Side-chain swaps in a minibinder against a YjeF-related carbohydrate kinase

Target, from the Microgenomates group: MGDTKIEEAAKKHKCVIISKGPVAIVTDGETTYEVRGGNAGLTKGGTGDVLAGIIVGLAAKNPPLLAAAVGAYVVKKTAEKLFLDRGYGYNADDVADRLVFPA

Starting 79-residue binder: DYKSDGVILLIKEKSSQIIIEIELDEDGKIRRIRVFSEEGRIRMAKKYFKAFAKRLGLSANVILRPDDKELVVIFDENN

Predicted structure:
């Protein structure tokens, strides 16, 4: 129930909220996704901006809730791939360069 | 399926947030997106969006408003 305040805010203001963290909470107040994955490298500066950029791009052709959930997912999956290659030796630009976009 | 006149999306991380305001047309397609945040974060979001737009096959005009801390993305009707 740690998501109740975020869910209520999303419902009241009719918005989509992404609460970033080790488990990203993505909700529009009616549906809530928990997006797991990634690694501590995503705490580095700029990775939130990568997330914003991909969400804007995905929202061009997808519902906002889906764009938010998929955006969080692909950023986290990219971070996992980068960790296999470089450990924590990656930055936000590396994440942006390596994103695997869903079909 | 999701359709509305406009949607606000918030990316929240500790003490900061990015606000994405999505404006839809009558058909439910995106007309424009406004992004508000700290100035540096807006420039970074613009950079990453432009890179992603090419990979996603999107055509959009992108305007950074320096004194308003606002990024405006206007999508081509052919997207």
């Amino acid at each position: 129930m740690g998501d109740t305040k975020i869910e209520e805010a999303a419902k009241k203001h009719k918005c989509v909220i992404i609460s970033k963290g080790p488990v990203a909470i993505v909700t529009d107040g009616e549906t809530t996704y928990e997006v797991r994955g990634g690694n501590a490298g995503l705490t580095k500066g700029g990775t939130g901006d990568v997330l914003a950029g991909i969400i804007v791009g995905l929202a061009a052709k997808n519902p906002p809730l889906l764009a938010a959930a998929v955006g969080a997912y692909v950023v986290k999956k990219t971070a996992e791939k980068l960790f296999l290659d470089r450990g924590y030796g990656y930055n936000a630009d590396d994440v942006a360069d390596r994103l695997v976009f869903p079909a | 399926d999701y359709k509305s006149d406009g949607v606000i999306l918030l990316i929240k991380e500790k003490s900061s947030q990015i606000i994405i305001e999505i404006e839809l047309d009558e058909d439910g397609k995106i007309r424009r997106i406004r992004v508000f945040s700290e100035e540096g974060r807006i420039r970074m979001a613009k950079k990453y969006f432009k890179a992603f737009a090419k990979r996603l096959g999107l055509s959009a005009n992108v305007i950074l408003r320096p004194d308003d801390k606002e990024l405006v993305v206007i999508f081509d009707e052919n997207n």

The binder's first strand paired with the target's Val16 to Lys20 stretch. Its sheet and helix lay against the target helix bearing Ala52, Gly53, Ile55, Val56, Gly57 and Ala60, and its helix also reached target Asp49, Asp93 and Phe101. All structures and binding effects here, however believable, were computed rather than measured.

1. L56W gave a complex predicted to be about as tight as the starting design, the current lead. In the binder helix, Leu56 had touched target Gly57 and Phe101. The bulkier tryptophan met target Leu58 instead, while one hydrogen bond formed and another broke elsewhere. The changes apparently cancelled, and the swap was dropped.

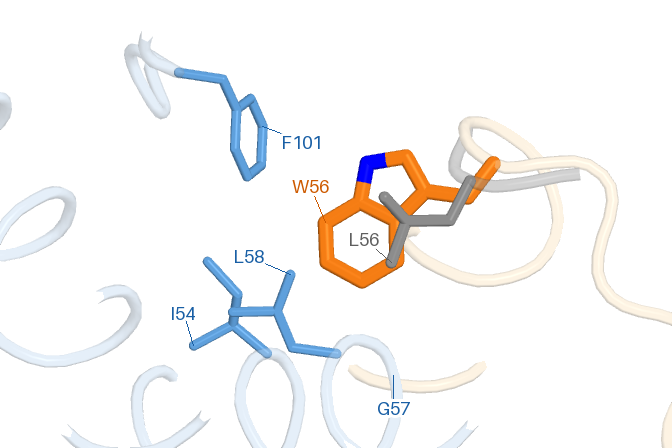
L56W near target Gly57, Leu58 and Phe101, with the old side chain gray, the new one orange and target residues blue. In every panel, a dashed line is a polar contact in that particular model; only those that persist from model to model count as bonds in the text.

2. With I11L and L58M, the binder ranked below the current lead in predicted binding. On the first strand, Leu11 kept target Leu51 and Ala52 but exchanged Lys20 and Ile55 for Ile18. In a binder loop, Met58 lost target Lys61. Either swap could have been responsible, and the pair was discarded.

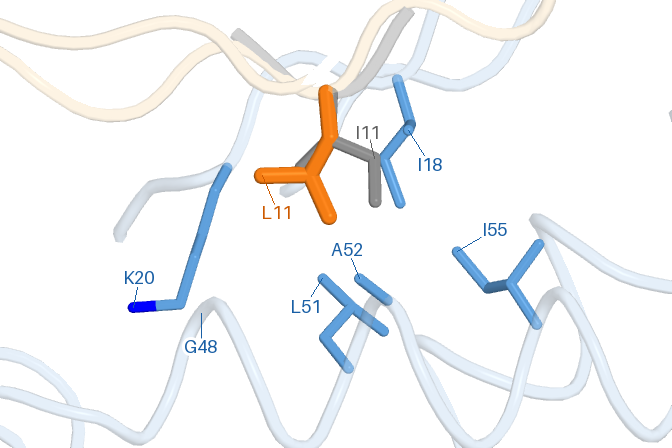
I11L among target Ile18, Lys20, Leu51, Ala52 and Ile55.

3. The computed affinity with F49Y trailed that of the current lead, so Phe49 stayed. Both rings reached from the binder helix to target Val56 and Gly57, a nonpolar patch where a hydroxyl may be costly to bury. Farther away, binder Ile11 lost its contact with target Lys20, and binder Glu13 its salt bridge to that lysine.

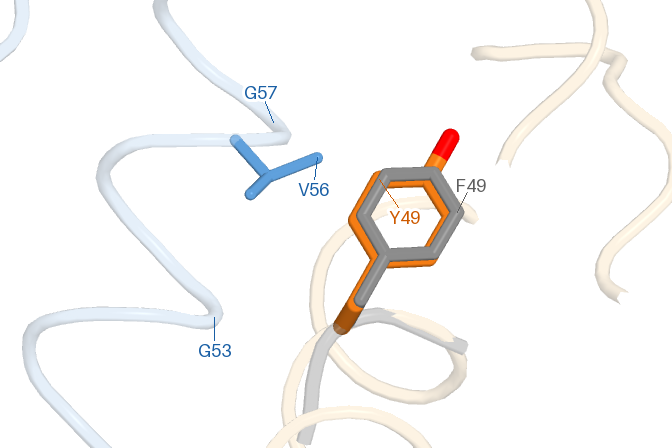
F49Y beside target Gly53, Val56 and Gly57.

4. With L10I applied, binding was predicted to hold steady. This strand position lost its side-chain contact with target Ile17 but kept its backbone hydrogen bonds to target Val16 and Ile18, suggesting that the pairing mattered more. Leu10 was retained.

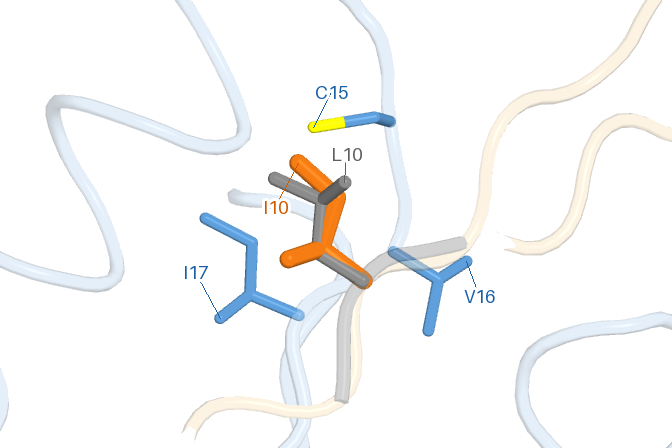
L10I alongside target Cys15, Val16 and Ile17.

5. The I8S and L58F variant was modelled as binding less tightly than the current lead and was set aside. Ser8 preserved the strand pairing with target Val16 but lost target Cys15, while Phe58 kept leucine's partners. Lost nonpolar contact or a crowded loop could explain the result.

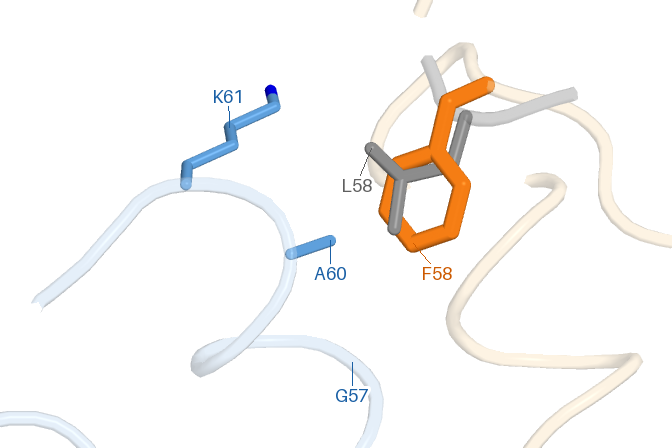
L58F next to target Gly57, Ala60 and Lys61.

6. With L56Y, the binder was expected to rank alongside the current lead. Tyr56 kept target Phe101 but left Gly57, and binder Phe52 shifted from target Val50 and Gly53 toward Gly57 and Leu58. The interface seemed to absorb another large ring without benefit, so Leu56 remained.

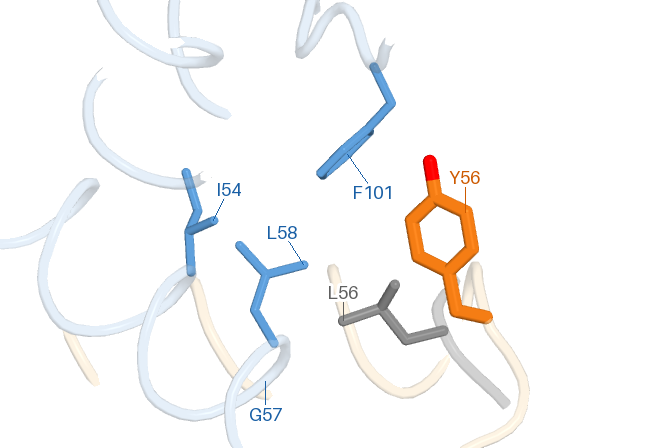
L56Y near target Gly57, Leu58 and Phe101.

7. The predicted affinity with R55K roughly equalled that of the current lead. The shorter lysine still lay against target Phe101 but lacked arginine's hydrogen bond to the target Leu99 backbone. That bond from the binder helix apparently added little, though Arg55 stayed.

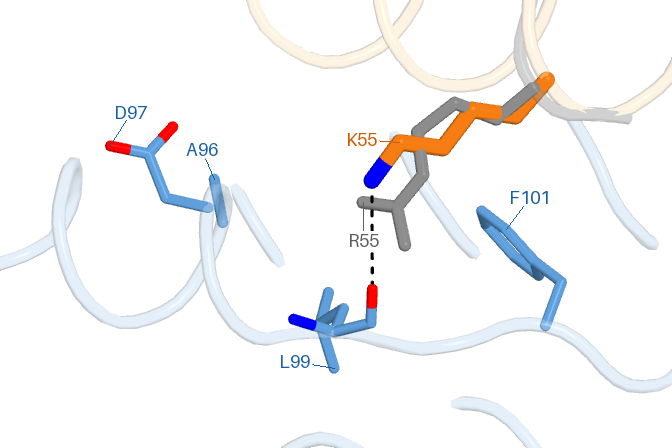
R55K with target Ala96, Leu99 and Phe101.

8. With L9F and F49Q applied, predicted binding fell sharply, and both were rejected. Binder Leu9 had rested on target Val16 and Ile55, and binder Phe49 on target Val56 and Gly57. The variant could not be placed reliably, so its contacts were unknown. Crowding at position 9 and a polar amide on a nonpolar patch are both possible causes.

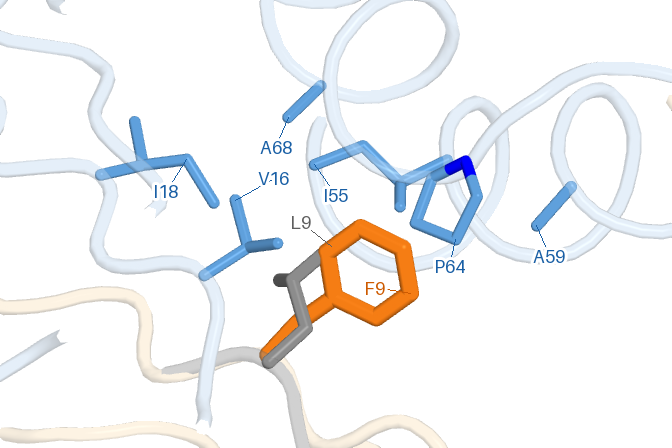
L9F among target Val16, Ile18, Ile55 and Pro64.

9. I11L and I30V gave a complex predicted to be far tighter than the current lead, which this variant replaced. Leu11 met target Ile18, Leu51 and Ala52, as in round 2, while the smaller Val30 preserved a loop contact with target Ala60. Since I11L had lost when paired with L58M, its partner evidently mattered, but the contacts did not explain so large a gain or show which swap supplied it.

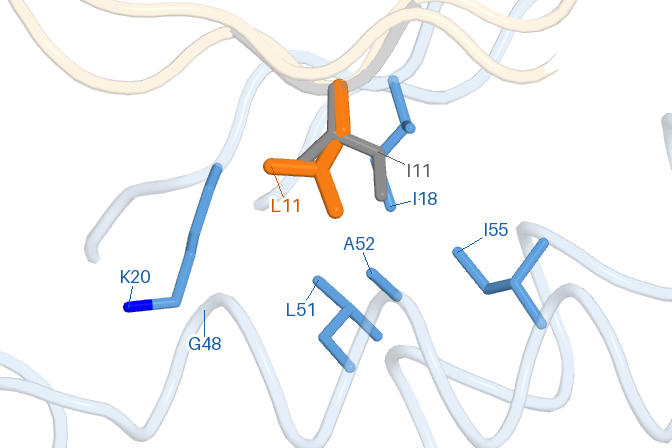
I11L surrounded by target Ile18, Lys20, Leu51, Ala52 and Ile55.

10. With G6R, the binder ranked above the current lead in predicted binding, and the swap was carried forward. Neither residue at this first-strand position touched the target consistently, so contacts offered no explanation. Arginine generally favors strands more than flexible glycine does and may have steadied the pairing edge.

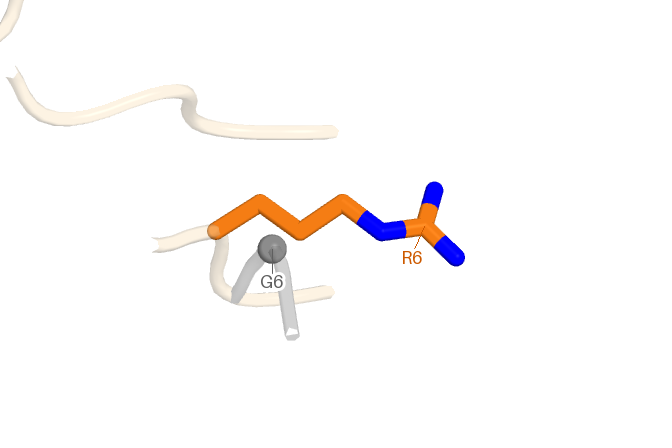
G6R, with no target residue near enough to draw.

11. The modelled affinity with F49I and L56I about matched that of the current lead, and neither was kept. In the binder helix, Ile49 held target Val56 and traded Gly57 for Gly53, while Ile56 lost target Phe101. Binder Phe52 changed some partners and binder Ile22 gained target Ala59, perhaps compensating.

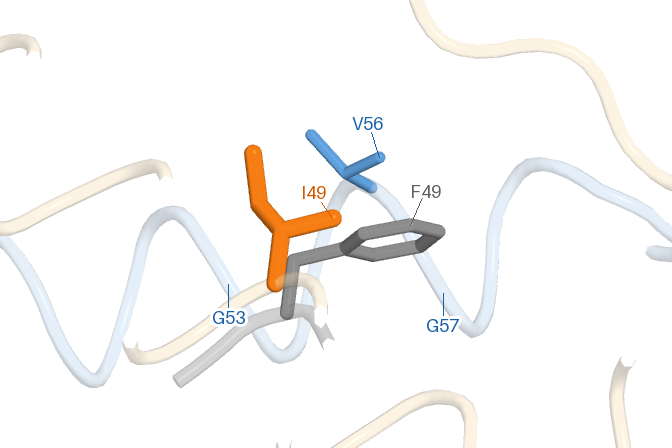
F49I beside target Gly53, Val56 and Gly57.

12. With F75L and N79D applied, binding was predicted to weaken, so both were dropped. On the binder's last strand, Leu75 still reached target Ala60, and the terminal residue only grazed target Lys61 before and after. The contacts left the loss unexplained, though leucine may have filled the space less well than a ring.

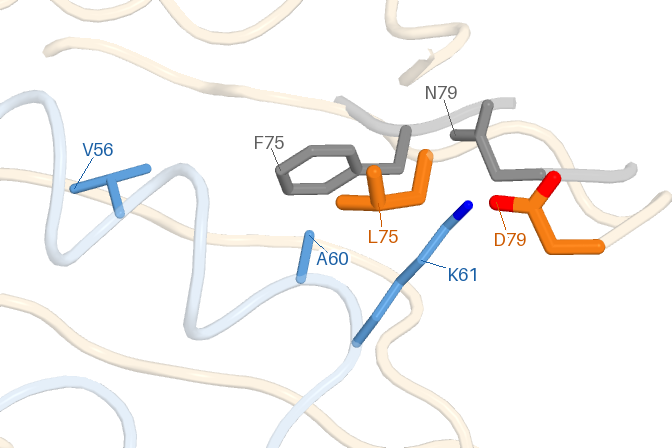
F75L and N79D near target Val56, Ala60 and Lys61.

13. The L10F and I33W variant was computed to bind far less tightly than the current lead and was discarded. Backbone bonds at binder position 10 moved from target Val16 and Ile18 to Ile18 and Lys20, implying that the strand had slipped. Binder Leu9 also lost target Ile55 and Pro64, although Trp33, on the third strand, added target Ala59. Either bulky ring might have forced the shift.

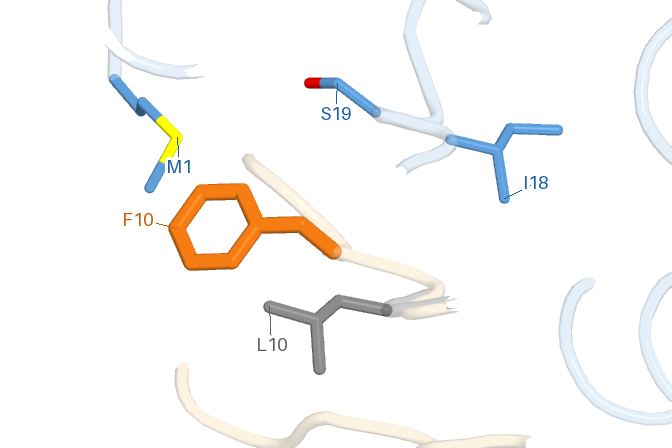
L10F near target Met1, Ile18 and Ser19, with the old binder overlaid on the new pose.

14. With L11M and F75L, the binder was expected to rank below the current lead, which stood. Met11 added target Ile55 to leucine's partners and Leu75 kept target Ala60, so extra contact did not ensure improvement. Suspicion fell on F75L, shared with round 12, but methionine's flexibility could also have carried a cost.

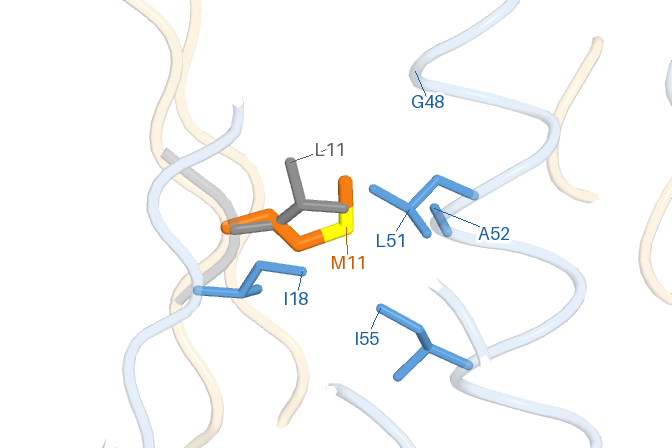
L11M among target Ile18, Leu51, Ala52 and Ile55.

15. The predicted affinity with L9V and F49A was about level with that of the current lead, and neither was adopted. Val9 kept target Val16 but lost Ile55 and Pro64, and Ala49 merely brushed target Gly53. New contacts from binder Ile20, Ile22 and Tyr48 may have compensated. The ring at position 49 thus looked dispensable, at least in this pairing.

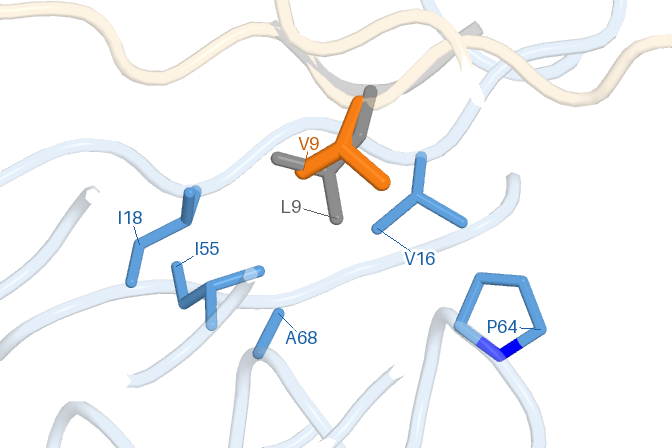
L9V near target Val16, Ile55 and Pro64.

16. With E13W and R41H applied, predicted binding was enhanced, and both joined the current lead. On the first strand, Trp13 kept target Lys20 and extended to Gly48, whose lack of a side chain may leave room for a flat ring. In the binder helix, Arg41 had scarcely reached target Asp49, whereas His41 sat against it and formed a hydrogen bond. Binder Lys14 and Arg55 also gained bonds to the target backbone at Thr43 and Ala96, respectively. Neither swap was tested alone.

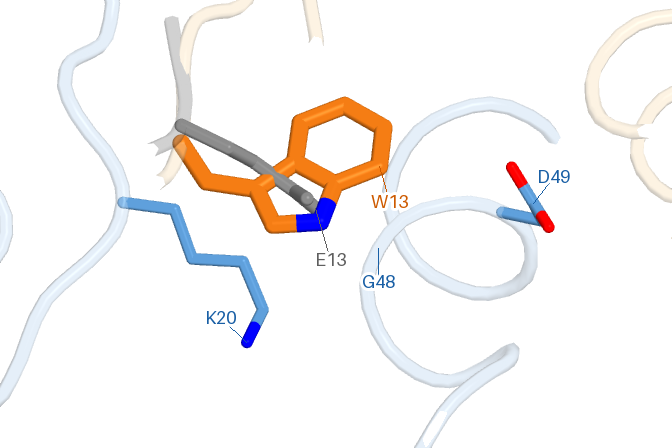
E13W beside target Lys20, Gly48 and Asp49.

17. V30F and F49I gave a complex modelled as weaker than the current lead, and both were dropped. Despite its size, Phe30 hardly met target Ala60, Ile49 held only target Val56, and binder Lys14 lost its bond to target Thr43. F49I had been tolerated alongside L56I, which tentatively pointed to the ring in the loop.

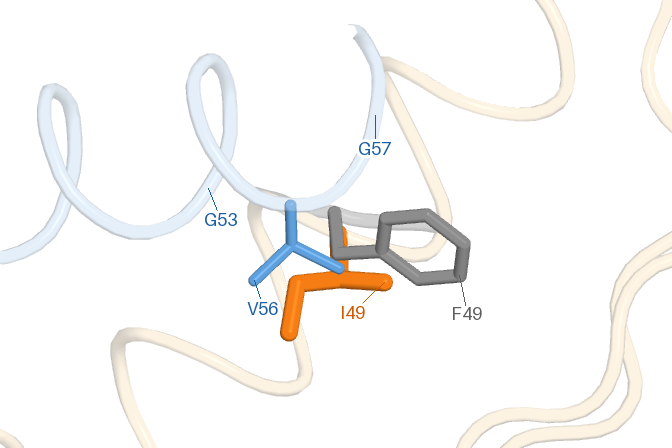
F49I next to target Gly53, Val56 and Gly57.

The best design carried G6R, I11L, E13W, I30V and R41H, and was predicted to bind far better than the start: DYKSDRVILLLKWKSSQIIIEIELDEDGKVRRIRVFSEEGHIRMAKKYFKAFAKRLGLSANVILRPDDKELVVIFDENN

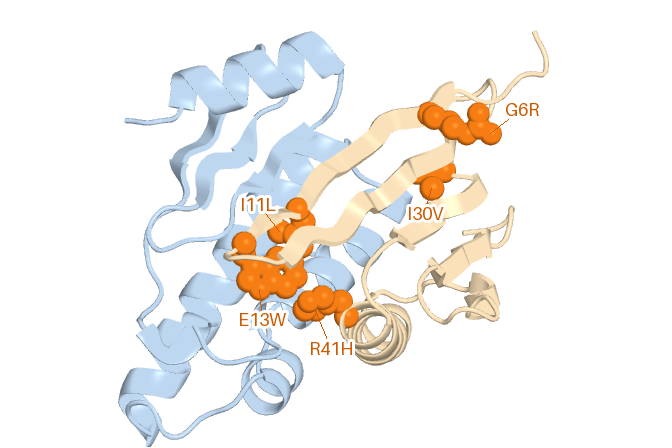
The final complex, with the target pale blue, the binder pale orange and the changed side chains as orange spheres.

For this target, the predictions favored a strand whose positions 8, 10 and 12 paired with the backbone of target Val16, Ile18 and Lys20, supported by aliphatic side chains at binder positions 9 and 11. Binder Tyr48 and Phe52, never swapped, spread their rings across the target helices, while binder Lys47 and Tyr48 made polar links to target Asp93. The preferred binder changes were Leu11 together with a compact Val30, arginine over glycine at 6, and Trp13 together with His41 around target Gly48 and Asp49.

Binder positions 55 and 56 tolerated the alternatives tried, and 49 could accept smaller nonpolar residues in some combinations. The predictions disfavored tyrosine at 49. Judged only from paired swaps, they also argued against glutamine there, serine at 8, shrinking Phe75, replacing binder Leu58, and adding aromatic bulk at 9, 10, 30 or 33.